# Substitutions in a minibinder against a bacterial cytoplasmic protein

The target is a bacterial cytoplasmic protein, or possibly one domain of it: MAARLSELKRQGGAEVEAHIHCANHRQEMEASNIASCFYCCTSFPAARIDDWVDDGGTAMCPECGIDSVIGDASGFPVSDEAFLRRMHSIWF

The starting minibinder is: GIEDYYKSLSPVDQDLFKIIFKRLLVLKKEGVYDEYKEAAESGKADEYVKDLIKNKVPISPTREGKYESSEEAYERSRKYTKILLDYLVANQ

Structure prediction before any mutation:
């Protein structure tokens, strides 16, 4: 896992690039209509987020509780199920 | 108890503790509680936790950066993971 993750990070694909958007993203989340969690691979209205860490800066998933949430204002295809599954595979 | 311990932590440590807690809750279905219990009974709890953090509960780069060093961040992750697993196994 560690060696494969390092290789994927070096390649810099969209699923790797998107990861930095899952933390300290309050402003981006407030600009988002849809957010998704790449742990449980679910999508939900961003307005459903009601649990935060990092002094209100980082969302916790309202479905599974994991801090792996990305909003559509990031510009990534957060509602694409295959995209979410690839992120899950890389990061979990 | 566990709630008083949590309340005694700094905000940065509270966030880390909560994130680990949420992750351990979802890992129950993967058999992590039984595996930890077995490791702890064999005197291998620390070794198990080290591997668990590396493989399933890695600290994110953003969260790691809130500590003075990576060594400190991982030491905190190991400490809180062990405390939380002891609690979760005992209350399962």
């Amino acid at each position: 896992m560690a060696a494969r993750l390092s290789e994927l990070k070096r390649q810099g694909g969209a699923e790797v690039e998107a990861h930095i958007h899952c933390a300290n993203h309050r402003q981006e989340m407030e600009a988002s209509n849809i957010a998704s969690c790449f742990y449980c691979c679910t999508s939900f209205p961003a307005a459903r987020i009601d649990d935060w860490v990092d002094d209100g800066g980082t969302a916790m998933c309202p479905e599974c509780g994991i801090d792996s949430v990305i909003g559509d204002a990031s510009g990534f295809p957060v509602s694409d199920e295959a995209f979410l599954r690839r992120m899950h595979s890389i990061w979990f | 108890g566990i709630e008083d311990y949590y309340k005694s932590l700094s905000p940065v440590d509270q966030d880390l503790f909560k994130i680990i807690f949420k992750r351990l809750l979802v890992l129950k279905k993967e058999g992590v509680y039984d595996e930890y219990k077995e490791a702890a009974e064999s005197g291998k709890a620390d070794e198990y936790v080290k591997d668990l953090i590396k493989n399933k509960v890695p600290i994110s780069p953003t969260r790691e950066g809130k500590y003075e060093s990576s060594e400190e961040a991982y030491e905190r992750s190991r400490k809180y993971t062990k405390i939380l697993l002891d609690y979760l196994v005992a209350n399962q």

All structures and binding changes described here are computational predictions, not experimental observations.

(1) The first variant puts tyrosine in place of the binder's Asp15, which rests against target Val53 and hydrogen-bonds to the backbone of target Asp54, close to that residue's negative charge. The bottom line is predicted binding about equal to that of the starting design, which remains the baseline, the best design so far. Tyrosine removes the charge clash but trades the backbone hydrogen bond for one to target Asp67, and these effects may cancel.

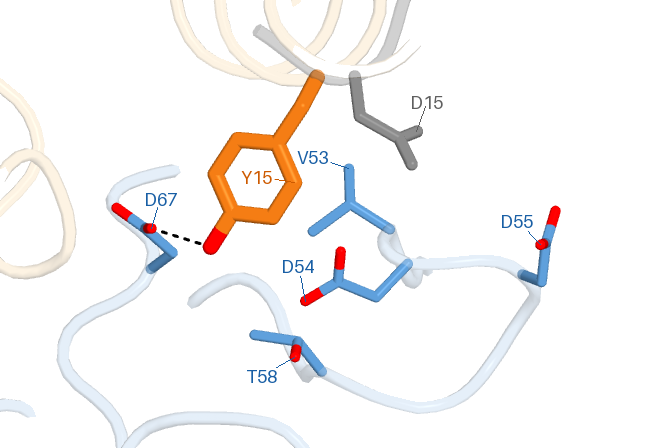
Tyrosine (orange) in place of Asp15 (gray), with target Val53, Asp54 and Asp67 in blue. The close-ups each come from a single predicted structure, whose polar contacts are dashed; the discussion ignores those that don't recur across predictions.

(2) Isoleucine goes in place of Asp15, lysine in place of Ile19 and leucine in place of Arg23. Ile19 lies against target Met60 and Asp67, and Arg23 against target Ile66. The variant's predicted affinity falls sharply. No reliable binding arrangement emerges, so the cause is uncertain, though burying a lysine against Met60 could be costly.

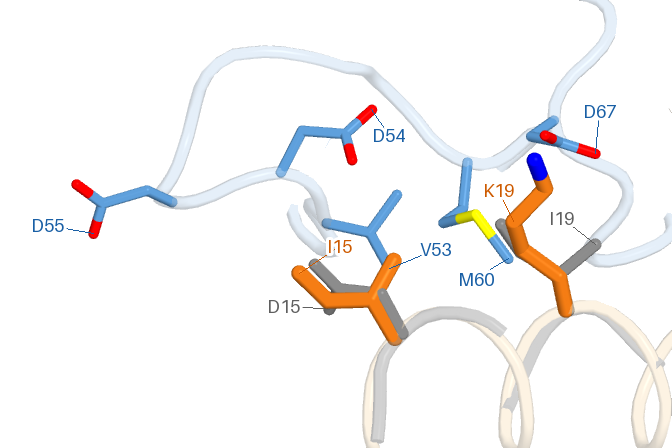
Isoleucine in place of Asp15 and lysine in place of Ile19, overlaid on the baseline pose near target Val53, Asp54 and Met60.

(3) This variant has valine in place of Thr62, isoleucine in place of Ser70 and methionine in place of Ser77. Thr62 touches target Ala23, while neither serine makes a lasting contact. Relative to the baseline, the predicted outcome is a gain, and all three substitutions are carried forward. Val62 meets target Asn24 and Asp54, Ile19 takes over from Lys18 against target Val53, and Lys66 loses its salt bridge to Asp54. Valine may fit better, or the other two may stabilize their helix; their effects cannot be separated.

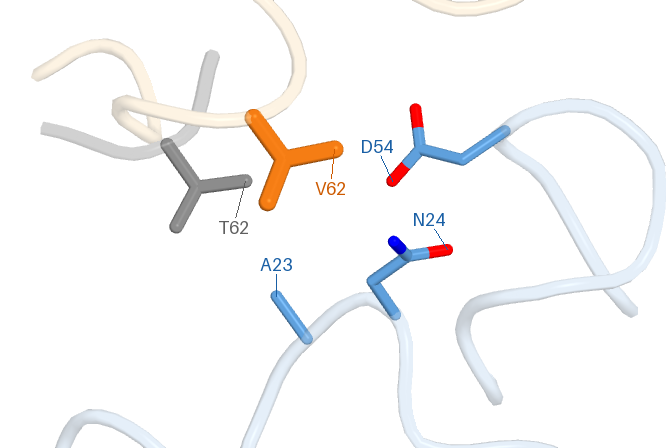
Valine in place of Thr62, with target Ala23, Asn24 and Asp54.

(4) Glutamate goes in place of Lys54, which has no stable contact with the target. The substitution is predicted to weaken binding. Glutamate makes no contact either, but among several rearrangements Ile19 leaves target Val53 and Val62 leaves target Asn24. Reversing the charge may reduce long-range attraction to this acidic site.

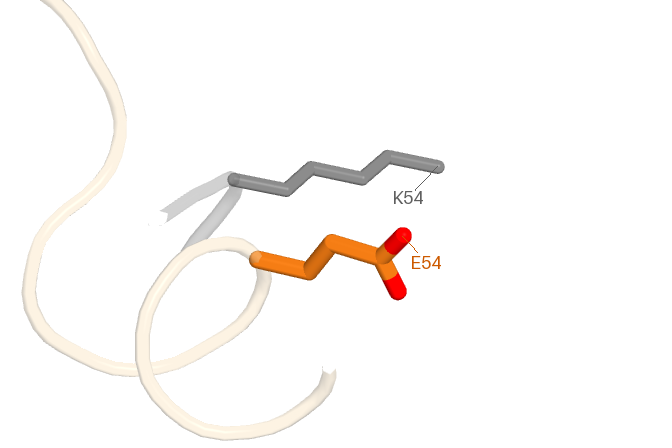
Glutamate in place of Lys54, with no target residue near enough to show.

(5) Next come valine in place of Asp15, tyrosine in place of Val26 and lysine in place of Val62. On the target, Asp15 bonds to the Asp54 backbone, Val26 touches Tyr39 and Ile66, and Val62 touches Asn24 and Asp54. The bottom line is much poorer predicted binding. Without a dependable model of the complex, the lost hydrogen-bonding group and the added bulk are only possible causes.

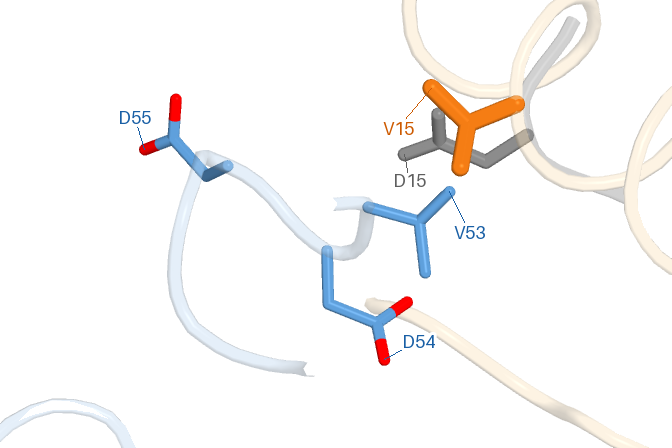
Valine in place of Asp15, overlaid on the baseline pose near target Val53, Asp54 and Asp55.

(6) Serine goes in place of Asp15, aspartate in place of Glu30 and alanine in place of Arg63. Glu30 grazes target Tyr39, whereas Arg63 forms salt bridges with target Asp54 and Asp67. The variant's computed affinity decreases. Ser15 keeps the backbone hydrogen bond, but Asp30 and Ala63 make no lasting contact. Losing both salt bridges is the likeliest cause, although it is not tested alone here.

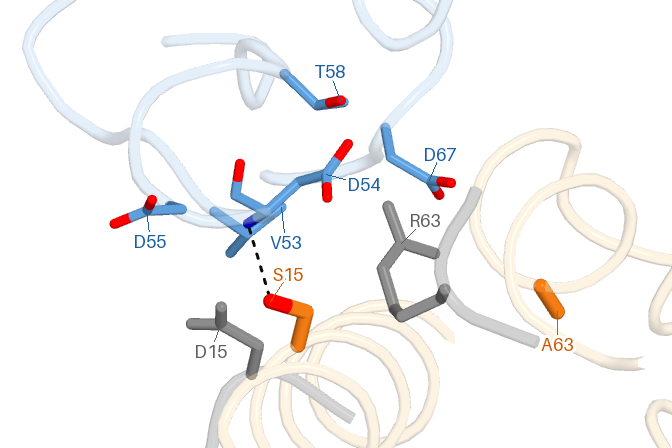
Serine in place of Asp15 and alanine in place of Arg63, with target Val53, Asp54 and Asp67.

(7) Threonine goes in place of Ser60, a loop residue that just brushes target Ala23. Against the baseline, the modelled outcome is a large loss. Thr60 has no stable target contact, Ile19 leaves target Val53, and Val62 leaves target Asn24. The branched side chain may distort the loop, but the contacts hardly explain so large a drop.

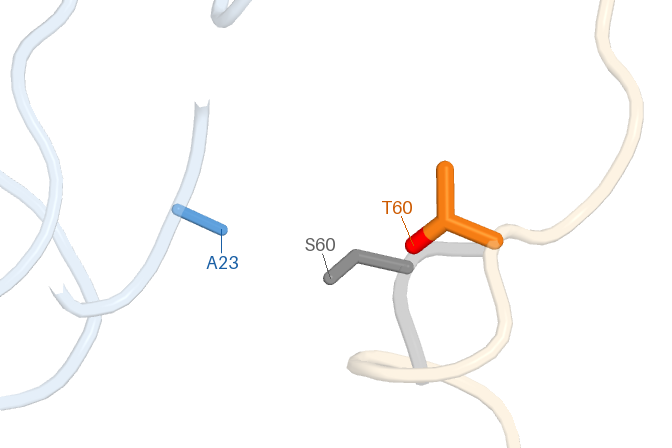
Threonine in place of Ser60, with target Ala23.

(8) Tyrosine goes in place of Arg23, which in this baseline touches target Ile66 and Phe92 and forms a salt bridge with target Asp67. The substitution is predicted to strengthen binding and joins the baseline. Tyr23 lies against target Tyr39, Ile66 and Phe92, and the binder's Pro58 also reaches Phe92. Fuller coverage of this hydrophobic patch probably outweighs the lost salt bridge.

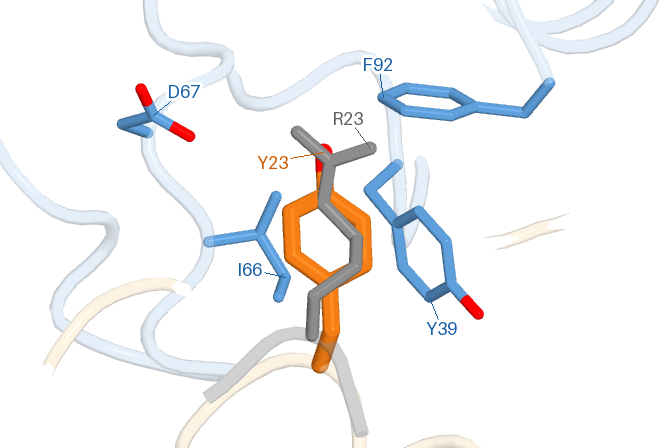
Tyrosine in place of Arg23, with target Tyr39, Ile66, Asp67 and Phe92.

(9) This variant has serine in place of Gly1, arginine in place of Tyr23 and glutamate in place of the binder's Gly65. Of the old residues, only Tyr23, on the hydrophobic patch, steadily touches the target. The bottom line is improved predicted binding, making this the new baseline. The binder shifts: Arg23 hydrogen-bonds to the backbone of target Cys64, Lys18 gains target Met60 and the Trp52 backbone, and Ile19 gains target Ile66. Since Arg23 merely returns, the advantage over variant 3 lies with Ser1, Glu65 or both. Neither holds the target, but replacing a flexible glycine at 65 may steady the helix carrying Arg63.

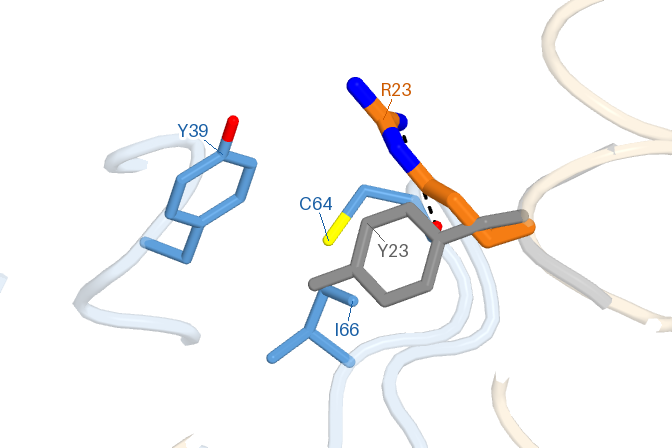
Arginine in place of Tyr23, with the old binder overlaid on the new pose near target Tyr39, Cys64 and Ile66.

(10) Valine goes in place of Lys18, asparagine in place of Lys22 and methionine in place of Val62. Both lysines touch target Met60 and pair with target Asp51, Lys22 also pairs with target Asp50, and Val62 now touches target Ala23. Predicted affinity drops steeply, and the binder cannot be placed reliably. Removing two positive charges from beside the aspartates is a plausible reason.

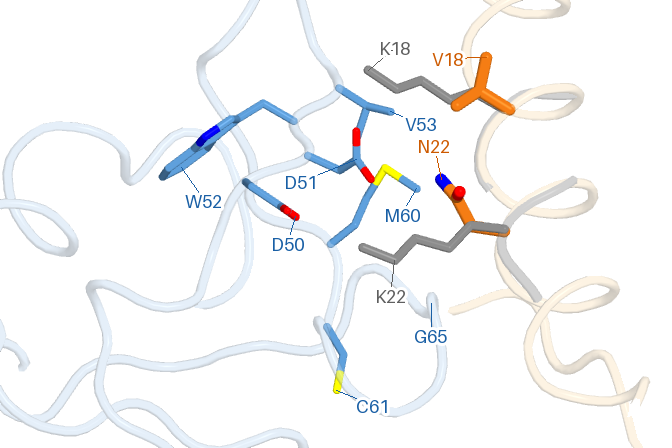
Valine in place of Lys18 and asparagine in place of Lys22, overlaid on the baseline pose near target Asp50, Asp51 and Met60.

(11) Tryptophan goes in place of Arg23, which bonds to the target's Cys64 backbone and touches its Ile66. Compared with the baseline, the predicted outcome is a loss. Trp23 covers the same three target residues that tyrosine did, but the hydrogen bond disappears, Lys18 leaves target Met60, and Ile19 leaves target Val53 and Ile66. The larger ring seems to fit at its neighbours' expense.

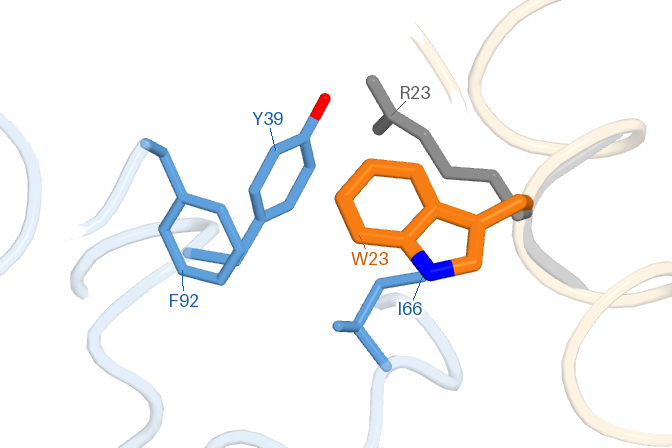
Tryptophan in place of Arg23, with the old binder overlaid on the new pose near target Tyr39, Ile66 and Phe92.

(12) Here glutamine stands in place of Asp15, arginine in place of Lys22 and isoleucine in place of Lys56. On the target, Asp15 meets Val53 and Asp54, Lys22 spans Met60, Gly65, Asp50 and Asp51, and Lys56 skims Tyr39. The substitutions are predicted to weaken binding greatly. Gln15 and Ile56 keep the old contacts, but Arg22 retains only the salt bridges, and Lys66 loses the bridge to target Asp54 that it makes in this baseline. Lysine's fit at 22 may matter as well as its charge, though any of the three could contribute.

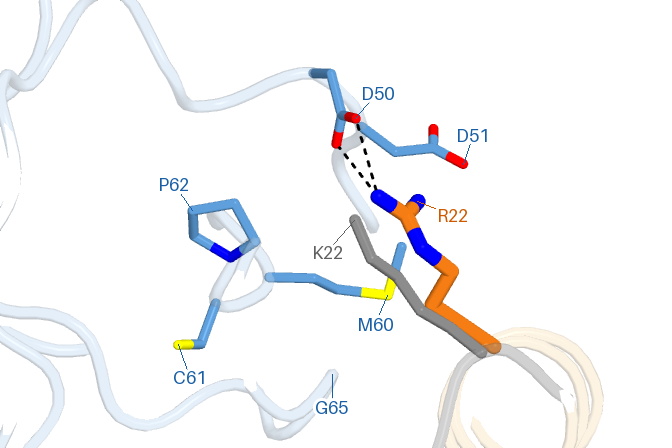
Arginine in place of Lys22, with target Asp50, Asp51, Met60 and Gly65.

(13) Proline goes in place of Arg63, the partner of target Asp54 and Asp67. The bottom line is far poorer computed binding. Both salt bridges vanish, the binder shifts, and Lys18 and Ile19 come off target Met60. As with alanine in variant 6, the missing charge probably hurts, and proline may also disturb the helix.

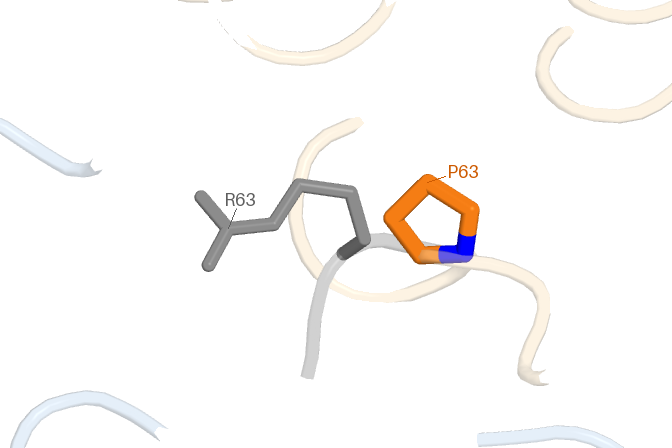
Proline in place of Arg63, with the old binder overlaid on the new pose and no target residue near enough to show.

(14) Methionine goes in place of Asn55, which lightly touches target Tyr39. The variant's expected affinity decreases greatly. Met55 makes no lasting contact, yet the binder moves, separating Lys18 from target Trp52 and Met60, and Ile19 from target Val53. The contacts do not reveal why this peripheral substitution causes the shift.

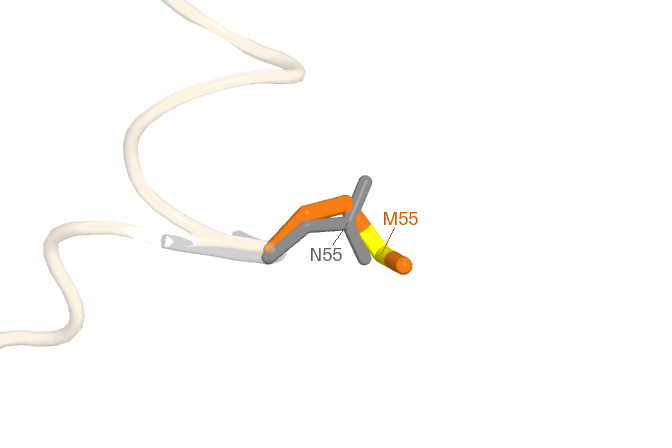
Methionine in place of Asn55, with the old binder overlaid on the new pose and no target residue within range.

(15) This variant puts leucine in place of both Ile19 and Lys22, and threonine in place of Pro61. On the target, Ile19 sits among Val53, Met60, Ile66 and Asp67, Lys22 pairs with Asp50 and Asp51, and Pro61 rests on Trp91 and Phe92. The predicted outcome is a heavy loss against the baseline, with no trustworthy pose. Leucine cannot form lysine's salt bridges, but altered packing at the other two positions could matter too.

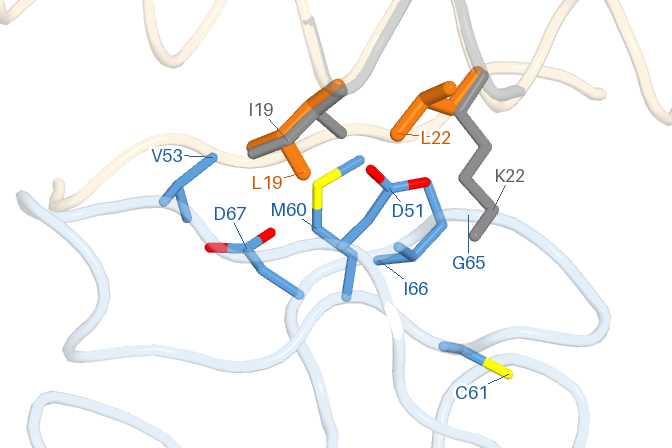
Leucine in place of Ile19 and Lys22, overlaid on the baseline pose near target Asp51, Val53, Met60 and Ile66.

(16) Asparagine goes in place of Asp15, which touches target Val53 and sits beside the like-charged target Asp54. The substitution leaves predicted binding essentially unchanged, so the baseline stays. Asn15 keeps the backbone hydrogen bond and adds another to Asp54, while the binder's Lys66 loses its salt bridge there, perhaps offsetting the benefit.

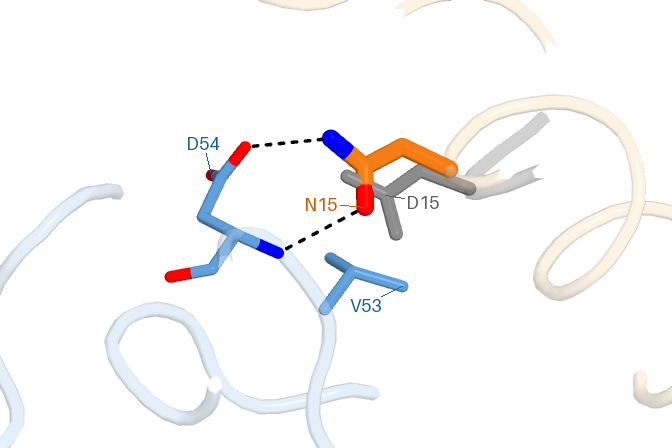
Asparagine in place of Asp15, with target Val53 and Asp54.

(17) Glutamate goes in place of Lys18, leucine in place of Ile19 and lysine in place of Pro61. The old residues meet, respectively, target Asp51, the patch around target Met60, and target Trp91 and Phe92. The bottom line is much poorer predicted binding, with no credible complex to inspect. Glutamate would be expected to repel Asp51, though the other substitutions may share the blame.

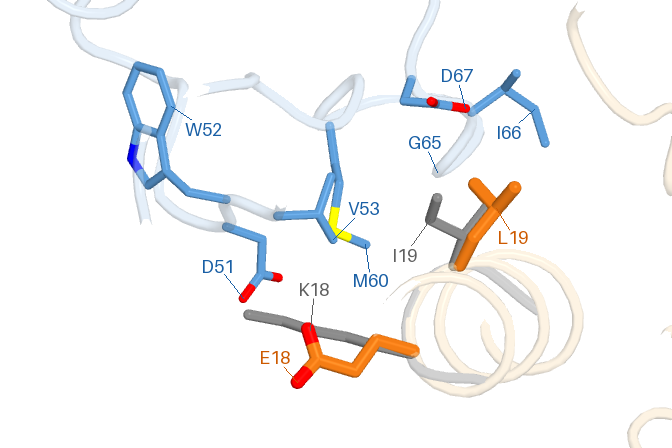
Glutamate in place of Lys18 and leucine in place of Ile19, overlaid on the baseline pose near target Asp51, Trp52 and Met60.

(18) Arginine goes in place of Lys18, lysine in place of Arg23 and phenylalanine in place of Val26. Lys18 engages target Asp51, Trp52 and Met60, while Arg23 and Val26 both touch target Cys64. The variant's predicted affinity is roughly maintained, and the baseline stays. Arg18 preserves the salt bridge and backbone hydrogen bond, Lys23 keeps only target Ile66, and Phe26 spreads across target Pro62 to Gly65. That extra packing may compensate for the lost bond to Cys64.

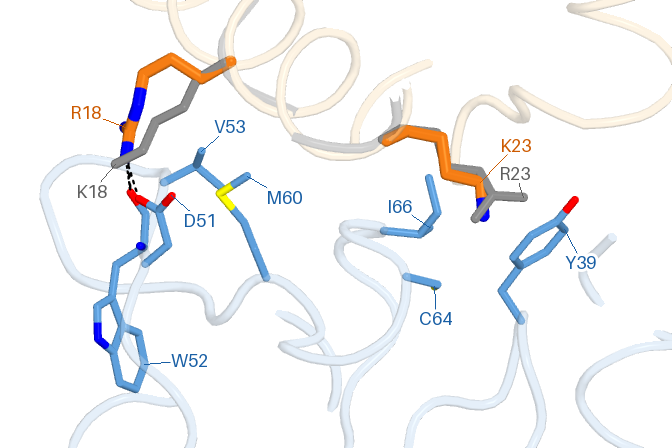
Arginine in place of Lys18 and lysine in place of Arg23, with target Asp51, Trp52, Cys64 and Ile66.

The best design overall is variant 9, predicted to bind far better than the start. It carries the new residues Ser1, Val62, Glu65, Ile70 and Met77: SIEDYYKSLSPVDQDLFKIIFKRLLVLKKEGVYDEYKEAAESGKADEYVKDLIKNKVPISPVREEKYESIEEAYERMRKYTKILLDYLVANQ

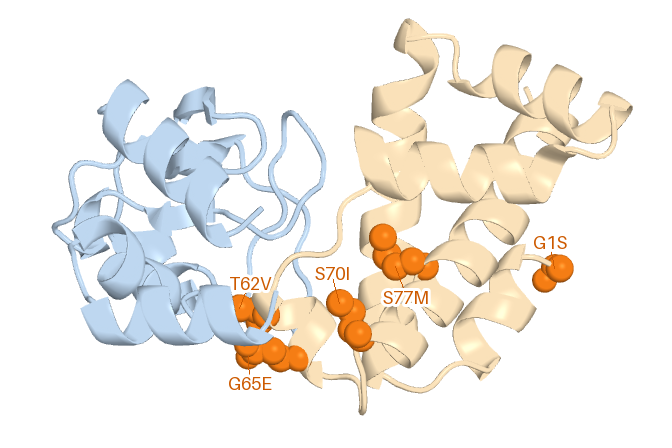
The final complex, with the target pale blue, the binder pale orange and side chains that differ from the start as orange spheres.

The predictions favor a binder that surrounds a hydrophobic contact with positive charges. Lys18 and Lys22 face the target's Asp50 and Asp51 pair, Arg63 bridges target Asp54 and Asp67, and Lys66 adds a second bridge to Asp54. Arginine appears tolerable at 18 but is doubtful at 22. Between these charges, Ile19 covers target Val53, Met60 and Ile66, while Pro58 and Pro61 meet the target's aromatic side chains and a compact Val62 sits against target Ala23.

Position 15 appears to suit a hydrogen-bonding side chain, with aspartate, asparagine and tyrosine faring similarly. Position 23 accepts arginine or tyrosine, in different poses, while tryptophan does worse than arginine. The predictions argue against removing or reversing the positive charges, including the outlying Lys54, and against threonine at 60 or methionine at 55. They also favor attention to residues outside the interface, since four of the five retained substitutions make no stable contact with the target.